The starting design is a nanobody of 113 residues, set against tRNA pseudouridine synthase C from Marinobacter. Nothing here has been tested at the bench: the structures and all effects on binding are computed predictions.

Target sequence: MATHAMTLRIAVPMPQETLPLIYRDDHMVVVDKPANLLVHPSEIDRRETRSAMMILRDQLGQWVWPAHRLDRPTSGLLVFALDRDCARELAMAFQEHRVRKEYLAIVRGHPPLGGIIRHALTVKDDMGSRRNTDAEPQPALTLYHRLAHATADWAADKRYSTSRYALVRCRPATGRRHQLRRHLKHISHPIIGDSSYGKGPHNRAFAEAFGESRLYLHASDLWLNHPVTGAPIALSAPPPDAFLRVAGAFGWGESAMIRHGQAHVTKE

Starting design: QVQLQESGGGLVQPGGSLRLSCAASGTIANSIVLGWYRQAPGKERELVASITRKRFTVYAESVEGRFTISRDNVKNTLYLQMNSLKPEDTAMYYCRDFDSDSWGQGTQVTVSS

Co-folded model of the target and the binder:
Amino acid sequence: MATHAMTLRIAVPMPQETLPLIYRDDHMVVVDKPANLLVHPSEIDRRETRSAMMILRDQLGQWVWPAHRLDRPTSGLLVFALDRDCARELAMAFQEHRVRKEYLAIVRGHPPLGGIIRHALTVKDDMGSRRNTDAEPQPALTLYHRLAHATADWAADKRYSTSRYALVRCRPATGRRHQLRRHLKHISHPIIGDSSYGKGPHNRAFAEAFGESRLYLHASDLWLNHPVTGAPIALSAPPPDAFLRVAGAFGWGESAMIRHGQAHVTKE
Amino acid sequence: QVQLQESGGGLVQPGGSLRLSCAASGTIANSIVLGWYRQAPGKERELVASITRKRFTVYAESVEGRFTISRDNVKNTLYLQMNSLKPEDTAMYYCRDFDSDSWGQGTQVTVSS
């Protein structure tokens, strides 16, 4: 081997961006995706080089396959396969609704204690193009449960001296694009920080009060069978600091956001 | 990193007033949310009031109109003005900086019955 010291640029290693690993074995990895990160590169935005797939690939030193997607602004559990056979099995599990998913959301207003949102959704894409108006809306179903609510002493809407908010846990039974965001808007309880479906004055009030602008939607819990062994796996991502800050300010206990005994970690 | 120390607790008659202070060992100017909590014997710790950096506030229903939270980002101090005190306000009072997840040691408030 010839030495390359004189012809090589000597670079000080920069810390590489990494994703928090919630679960890892020889076949699959589950990460806690931060808000405002694409899952994989898009043909629409060829200049975007930062995605969860690429960060994880570099972090693990091998190729990875996303088994499903989260919206760019959504944080939380995201499943990757470490080989093609596991990628196919995981993709089928998601497609066949063999994976149970739960999300935490902070919404405007005080929704009912629990409910079912059965509302078909039109097809959308990432290019911002007009939706195909010839396609029929696709069935979509979301169950939700209100975990906590609060009334803040601020007037985001000039007509009212206070503002109402709630913490909800959502279980989408289908996987349509933007489903939770569109369903919660449909019942008049849009997610805070949603620039597409939310309420601007409430989003601005939260950003001013809490110093952070993000979509308050987090993929918190996941149940699936291992793609090779079939063993049941239950995983949780911790609430983001942004959620904990709001919960603290509103007097919601941290336990309201955590399912006891539902995290399944293969260690001991 | 940030150390918090409460003061101003004590014994007071019903209807009286106290002012709690929480001194921070470092700057709180960058702290987004600060709060006062209390814990009565045998009960869970509960939020009394919270205040954001831009002075957005939230109060527990049991203290609204009687208590006022404030913060002085120059003096690095959080305050709780407690007026019209009632026996049910008897508790250990803690300050908290949510961003550093720091708690003070607490100061006892006792309202004689």

Numbering runs sequentially along each chain, without an antibody numbering scheme. The binder sits mainly on two helical stretches of the target, around A209 and A249. Its CDR1 lies against the target's F210 and R245, CDR2 covers W154, E208, A209, A249 and F250, and CDR3 reaches G248 and forms a salt bridge with R245. From the framework, Y37 hydrogen-bonds to the target's backbone at G248, and L47 rests on F250 and G251.

We begin with V33I in CDR1, where valine touches the target's F210, R245 and A249. In this variant, the predicted bond with the target is far weaker than in the starting design. No reliable pose emerges. Isoleucine adds only one carbon, so the fit may be tight in this setting.

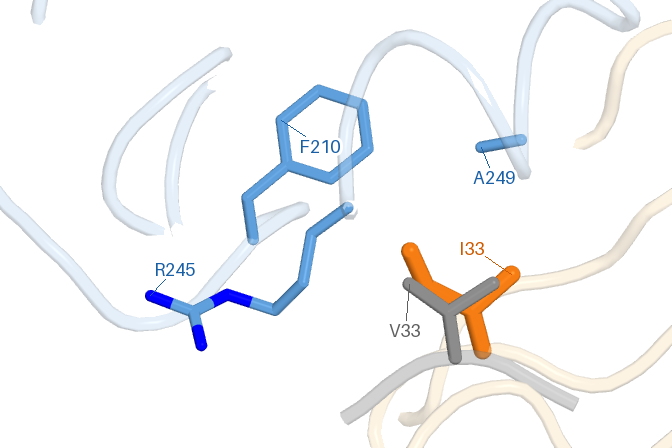
The V33I edit beside target F210, R245 and A249, with the old side chain in gray, the new one in orange and the target's residues in blue. The close-ups each come from a single predicted structure, whose polar contacts are dashed; the discussion ignores those that don't recur across predictions.

The next design combines V33I with R55G in CDR2 and F98Y in CDR3. R55 has no lasting contact, while F98 lies on the target's G248. As a result of these edits, predicted affinity falls sharply. The binder again has no dependable placement. Since V33I does this alone, we learn little about the other two edits.

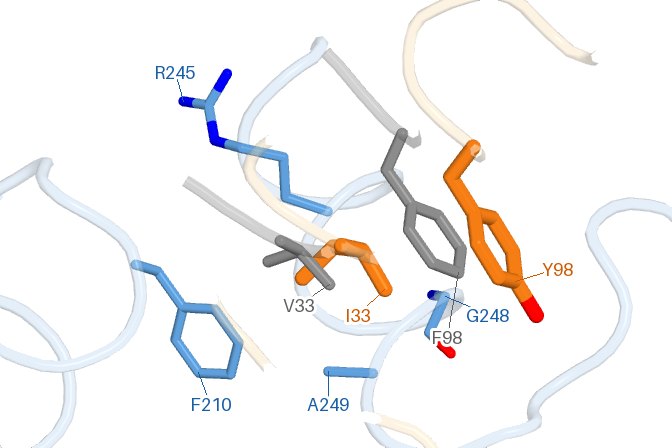
V33I and F98Y with target F210, R245, G248 and A249.

Now V33I and F98Y are joined by I32N, which replaces a CDR1 isoleucine touching the target's F210 and R245. With these edits, the complex is expected to form less readily than with the starting design. The pose remains uncertain, so contacts cannot explain the loss.

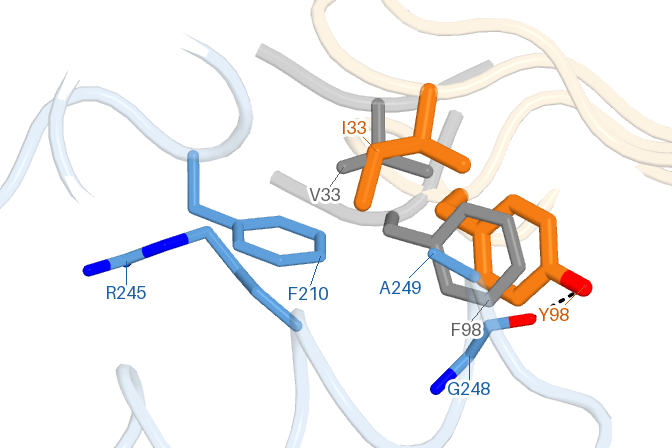
V33I and F98Y shown against target F210, R245, G248 and A249.

Consider T52V in CDR2, where threonine rests on the target's A209. This variant is predicted to bind far more tightly than the starting design. V52 touches both A209 and F210, and the binder's R53 now meets A209 and hydrogen-bonds to the backbone of E208 and A209, although I32 and V33 leave F210. Valine is nearly threonine's shape, with a methyl in place of the hydroxyl, which probably suits this nonpolar patch. T52V is carried forward as the best design so far.

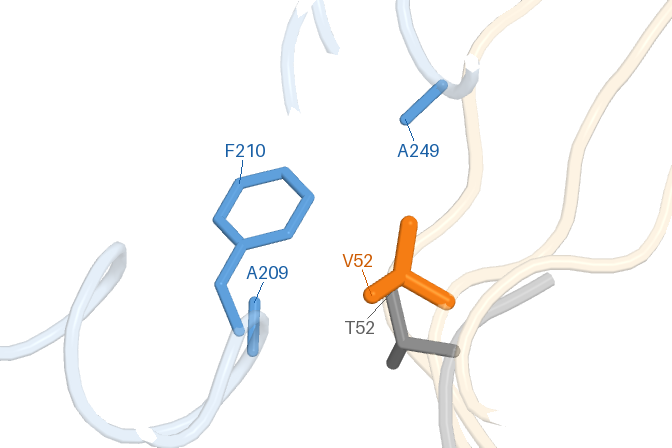
T52V with target A209, F210 and A249.

To it we add I32Y, F56Y and T57F. I32 touches the target's R245, and in CDR2, F56 lies across W154, E208 and A209 while T57 hydrogen-bonds to D153 through both backbone and side chain. In this variant, the modelled bond is weaker than in the best design so far. Y32 reaches F210 and G211 as well, and Y56 adds a hydrogen bond to E208. But F57 keeps only the backbone bond, the binder's V33 leaves R245, and its R53 loses the bond to A209. New contacts need not mean a net gain, and no single edit can be blamed.

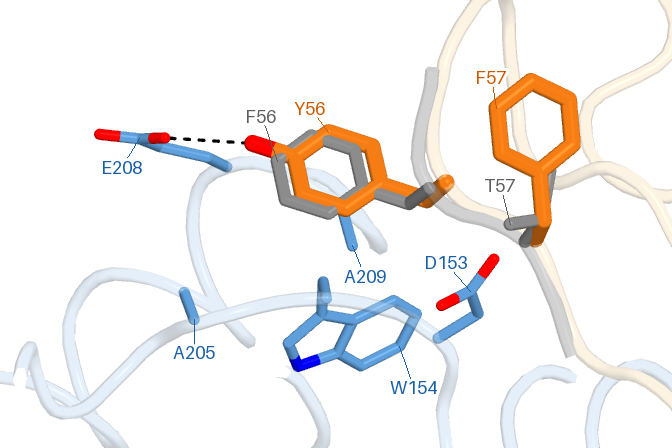
F56Y and T57F with target D153, W154, A205, E208 and A209.

T57E changes only the threonine bonded to the target's D153. As a result, computed affinity decreases steeply. There is no trustworthy pose, but a likely cause is repulsion between the new glutamate and that aspartate.

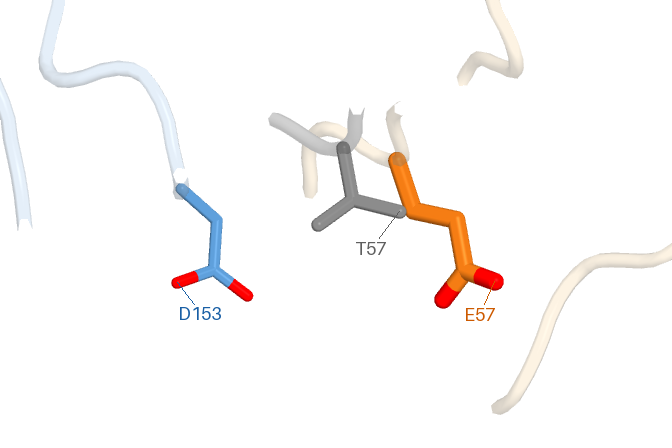
T57E beside target D153.

The next design makes three CDR1 edits: A29R, I32N and V33I. A29 has no regular partner, I32 touches the target's R245, and V33 touches R245 and A249. With these edits, the complex is predicted to form more readily. R29 and N32 make no lasting contact, but I33 extends to F210 and the backbone of the binder's S31 bonds to R245. Meanwhile V52 leaves F210, and R53 loses its bond to A209. The credit cannot be divided, though V33I evidently depends on its surroundings, perhaps on having V52 nearby. All three edits join T52V in the best design so far.

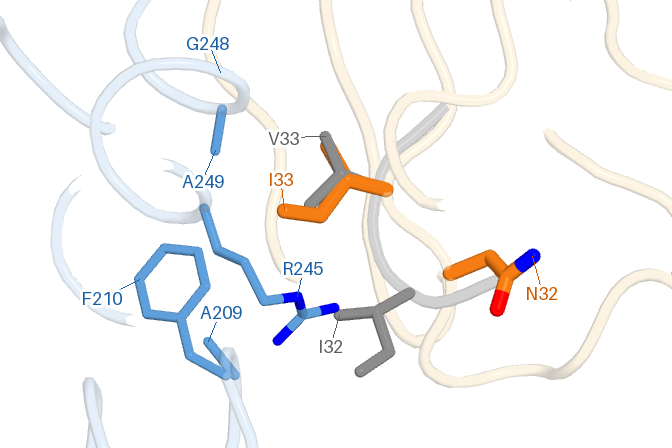
V33I and I32N with target A209, F210, R245, G248 and A249.

F56T replaces the ring lying across the target's W154, E208 and A209. This variant is expected to bind far less tightly than the best design so far. T56 reaches only D153, and the binder's L47, V58 and Y59 lose their contacts with F250, A152 and D153, respectively. The broad ring seems to fill space and steady its neighbours in a way threonine cannot.

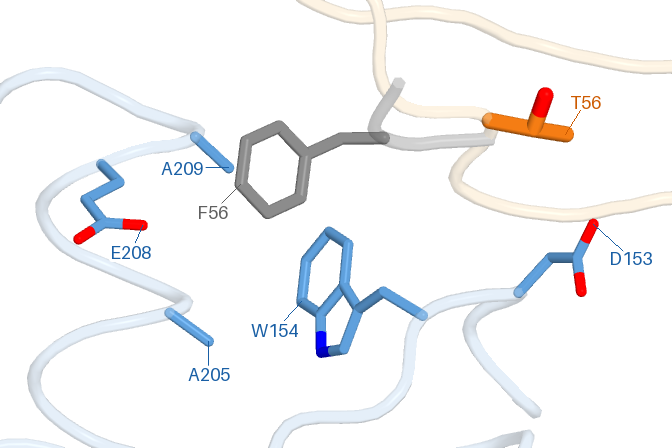
F56T with target D153, W154, A205, E208 and A209.

Take S31V, S50I and D99Q together. The target's R245 bonds to the backbone of S31 and forms a salt bridge with D99, while S50 in CDR2 touches A249 and bonds to its backbone. In this variant, the predicted bond with the target is much weaker. No convincing pose is found. Glutamine removes a charge and isoleucine a hydrogen-bonding group, and either loss could matter, but these edits are not separated.

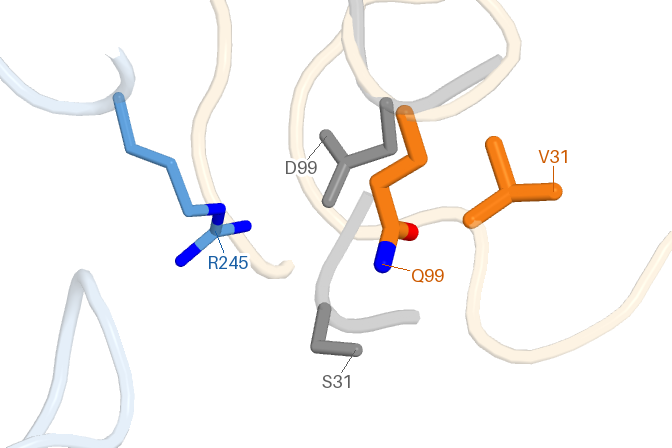
D99Q and S31V near target R245, with the variant laid onto the earlier design's pose.

R53K alters the CDR2 arginine that bonds to the target's backbone at E208. After this edit, predicted affinity roughly holds. Lysine makes the same bond, suggesting that either long, positive donor serves. The best design so far keeps R53.

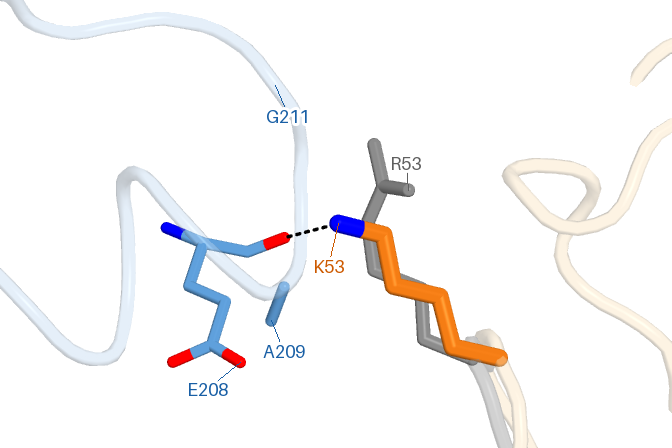
R53K with target E208, A209 and G211.

S50N changes the serine bonded to the target's backbone at A249. With this edit, the complex is expected to form about as readily. N50 keeps the A249 contacts and also bonds to the backbone of G248, but the binder's I33, L47 and F98 lose touch with F210, F250 and L244, respectively. Gain and loss appear to cancel, and S50 stays.

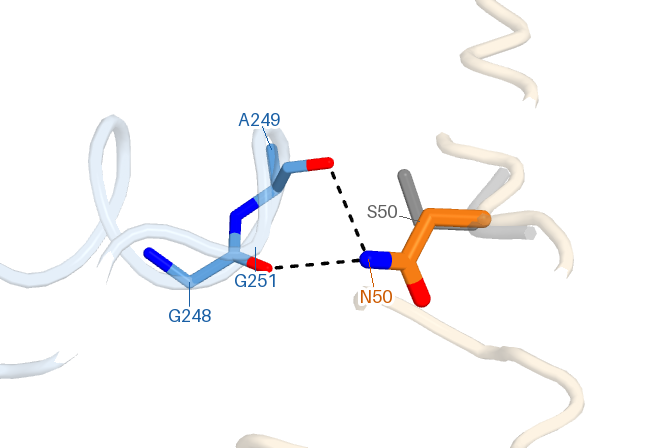
S50N with target G248, A249 and G251.

Next come V52M, T57Y and F98I. V52 rests on the target's A209, T57 bonds to D153, and F98 now spans L244, R245 and G248. This variant is predicted to bind about as tightly as the best design so far. M52 spreads over W154, A209, F210 and A249, whereas Y57 keeps only the backbone bond and I98 only G248. The binder's Y37 regains its bond to G248, and S31 loses its bond to R245. Wider nonpolar contact may offset the losses, but the edits are not kept.

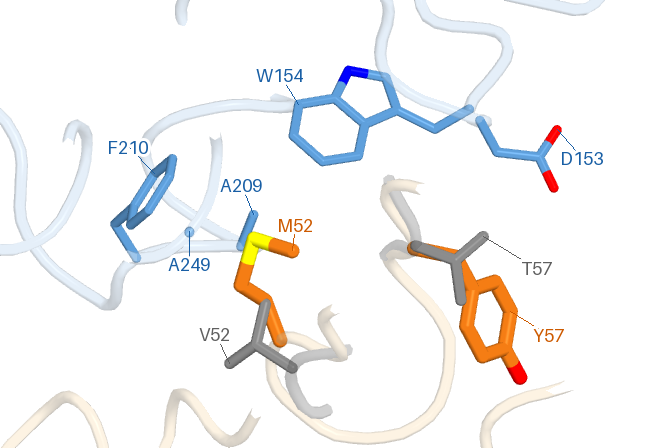
V52M and T57Y with target D153, W154, A209, F210 and A249.

R55G removes an arginine that by now forms a salt bridge with the target's E208. In this variant, the computed bond with the target is far weaker. G55 has no lasting contact, and a new backbone bond between the binder's R53 and A209 does not compensate. Losing the charge pair is the likely cause, and glycine may also loosen the loop.

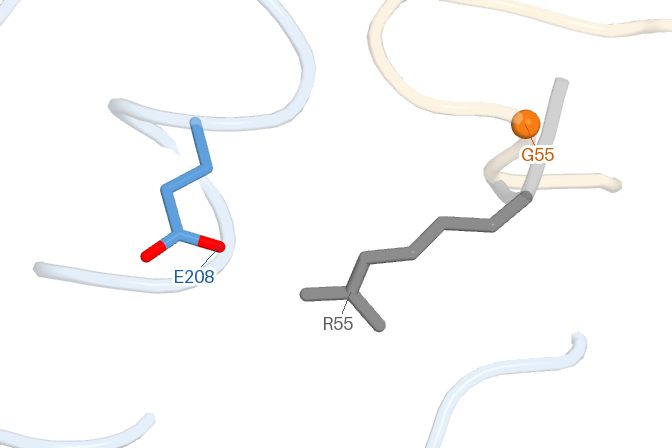
R55G beside target E208.

R53F puts a ring in place of the arginine bonded to the target's backbone at E208. As a result, predicted affinity drops greatly. The pose becomes unreliable. Unlike arginine and lysine, phenylalanine has no side-chain donor or charge, which plausibly explains the difference.

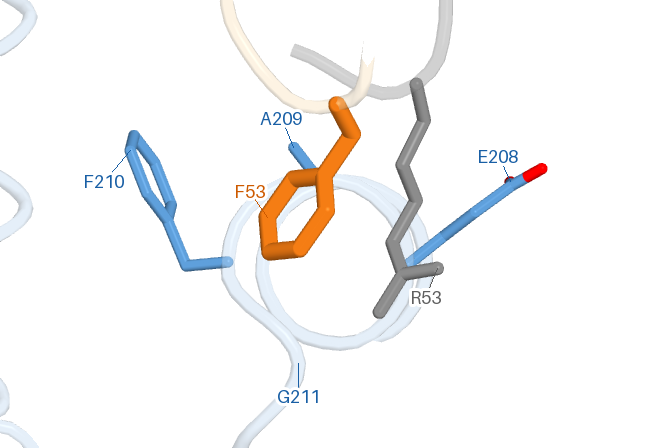
R53F with target E208, A209, F210 and G211.

F98L shrinks the residue spanning the target's L244, R245 and G248. With this edit, the complex is expected to form about as readily. L98 touches only G248, and the binder's L47 leaves F250, so the ring's wider reach seems dispensable. With no clear gain, F98 stays.

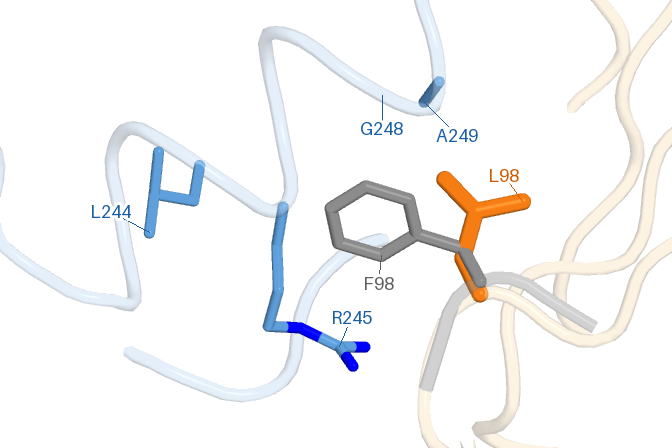
F98L with target L244, R245, G248 and A249.

Now consider R29E, N32I and V52T. R29 and N32 have no regular partners, and V52 rests on the target's A209. This variant is predicted to bind far less tightly than the best design so far. It has no dependable pose, like every other design pairing I33 with T52. That pairing is a reasonable suspect, though the other edits may contribute.

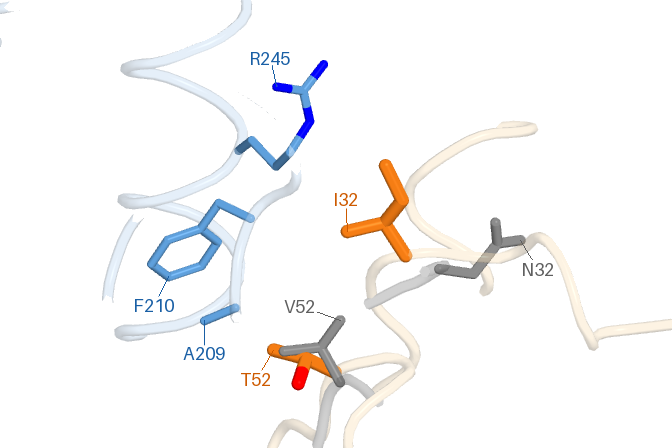
N32I and V52T with target A209, F210 and R245.

The best design overall carries A29R, I32N, V33I and T52V. It has a confidently modelled interface and is predicted to bind far better than the start.

Final design: QVQLQESGGGLVQPGGSLRLSCAASGTIRNSNILGWYRQAPGKERELVASIVRKRFTVYAESVEGRFTISRDNVKNTLYLQMNSLKPEDTAMYYCRDFDSDSWGQGTQVTVSS

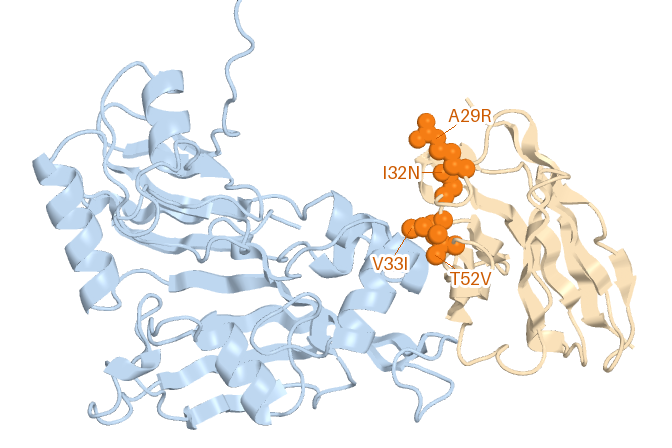
The whole final complex, with the target in pale blue, the binder in pale orange and the side chains that differ from the start as orange spheres.

For this target, the predictions favor a binder that leans on CDR2: a nonpolar residue at 52 against the target's A209, an aromatic ring at 56 across W154 and E208, arginine or lysine at 53 for the backbone of E208, and arginine at 55 for its charge. Serine or asparagine at 50 suits the backbone of A249, and leucine serves about as well as phenylalanine at 98. The favored design also sets I33 against F210, R245 and A249 and pairs D99 with R245, though that salt bridge is never tested alone. The predictions argue against glutamate at 57 beside the target's D153, a small residue at 56, glycine at 55, phenylalanine at 53, and isoleucine at 33 while threonine remains at 52.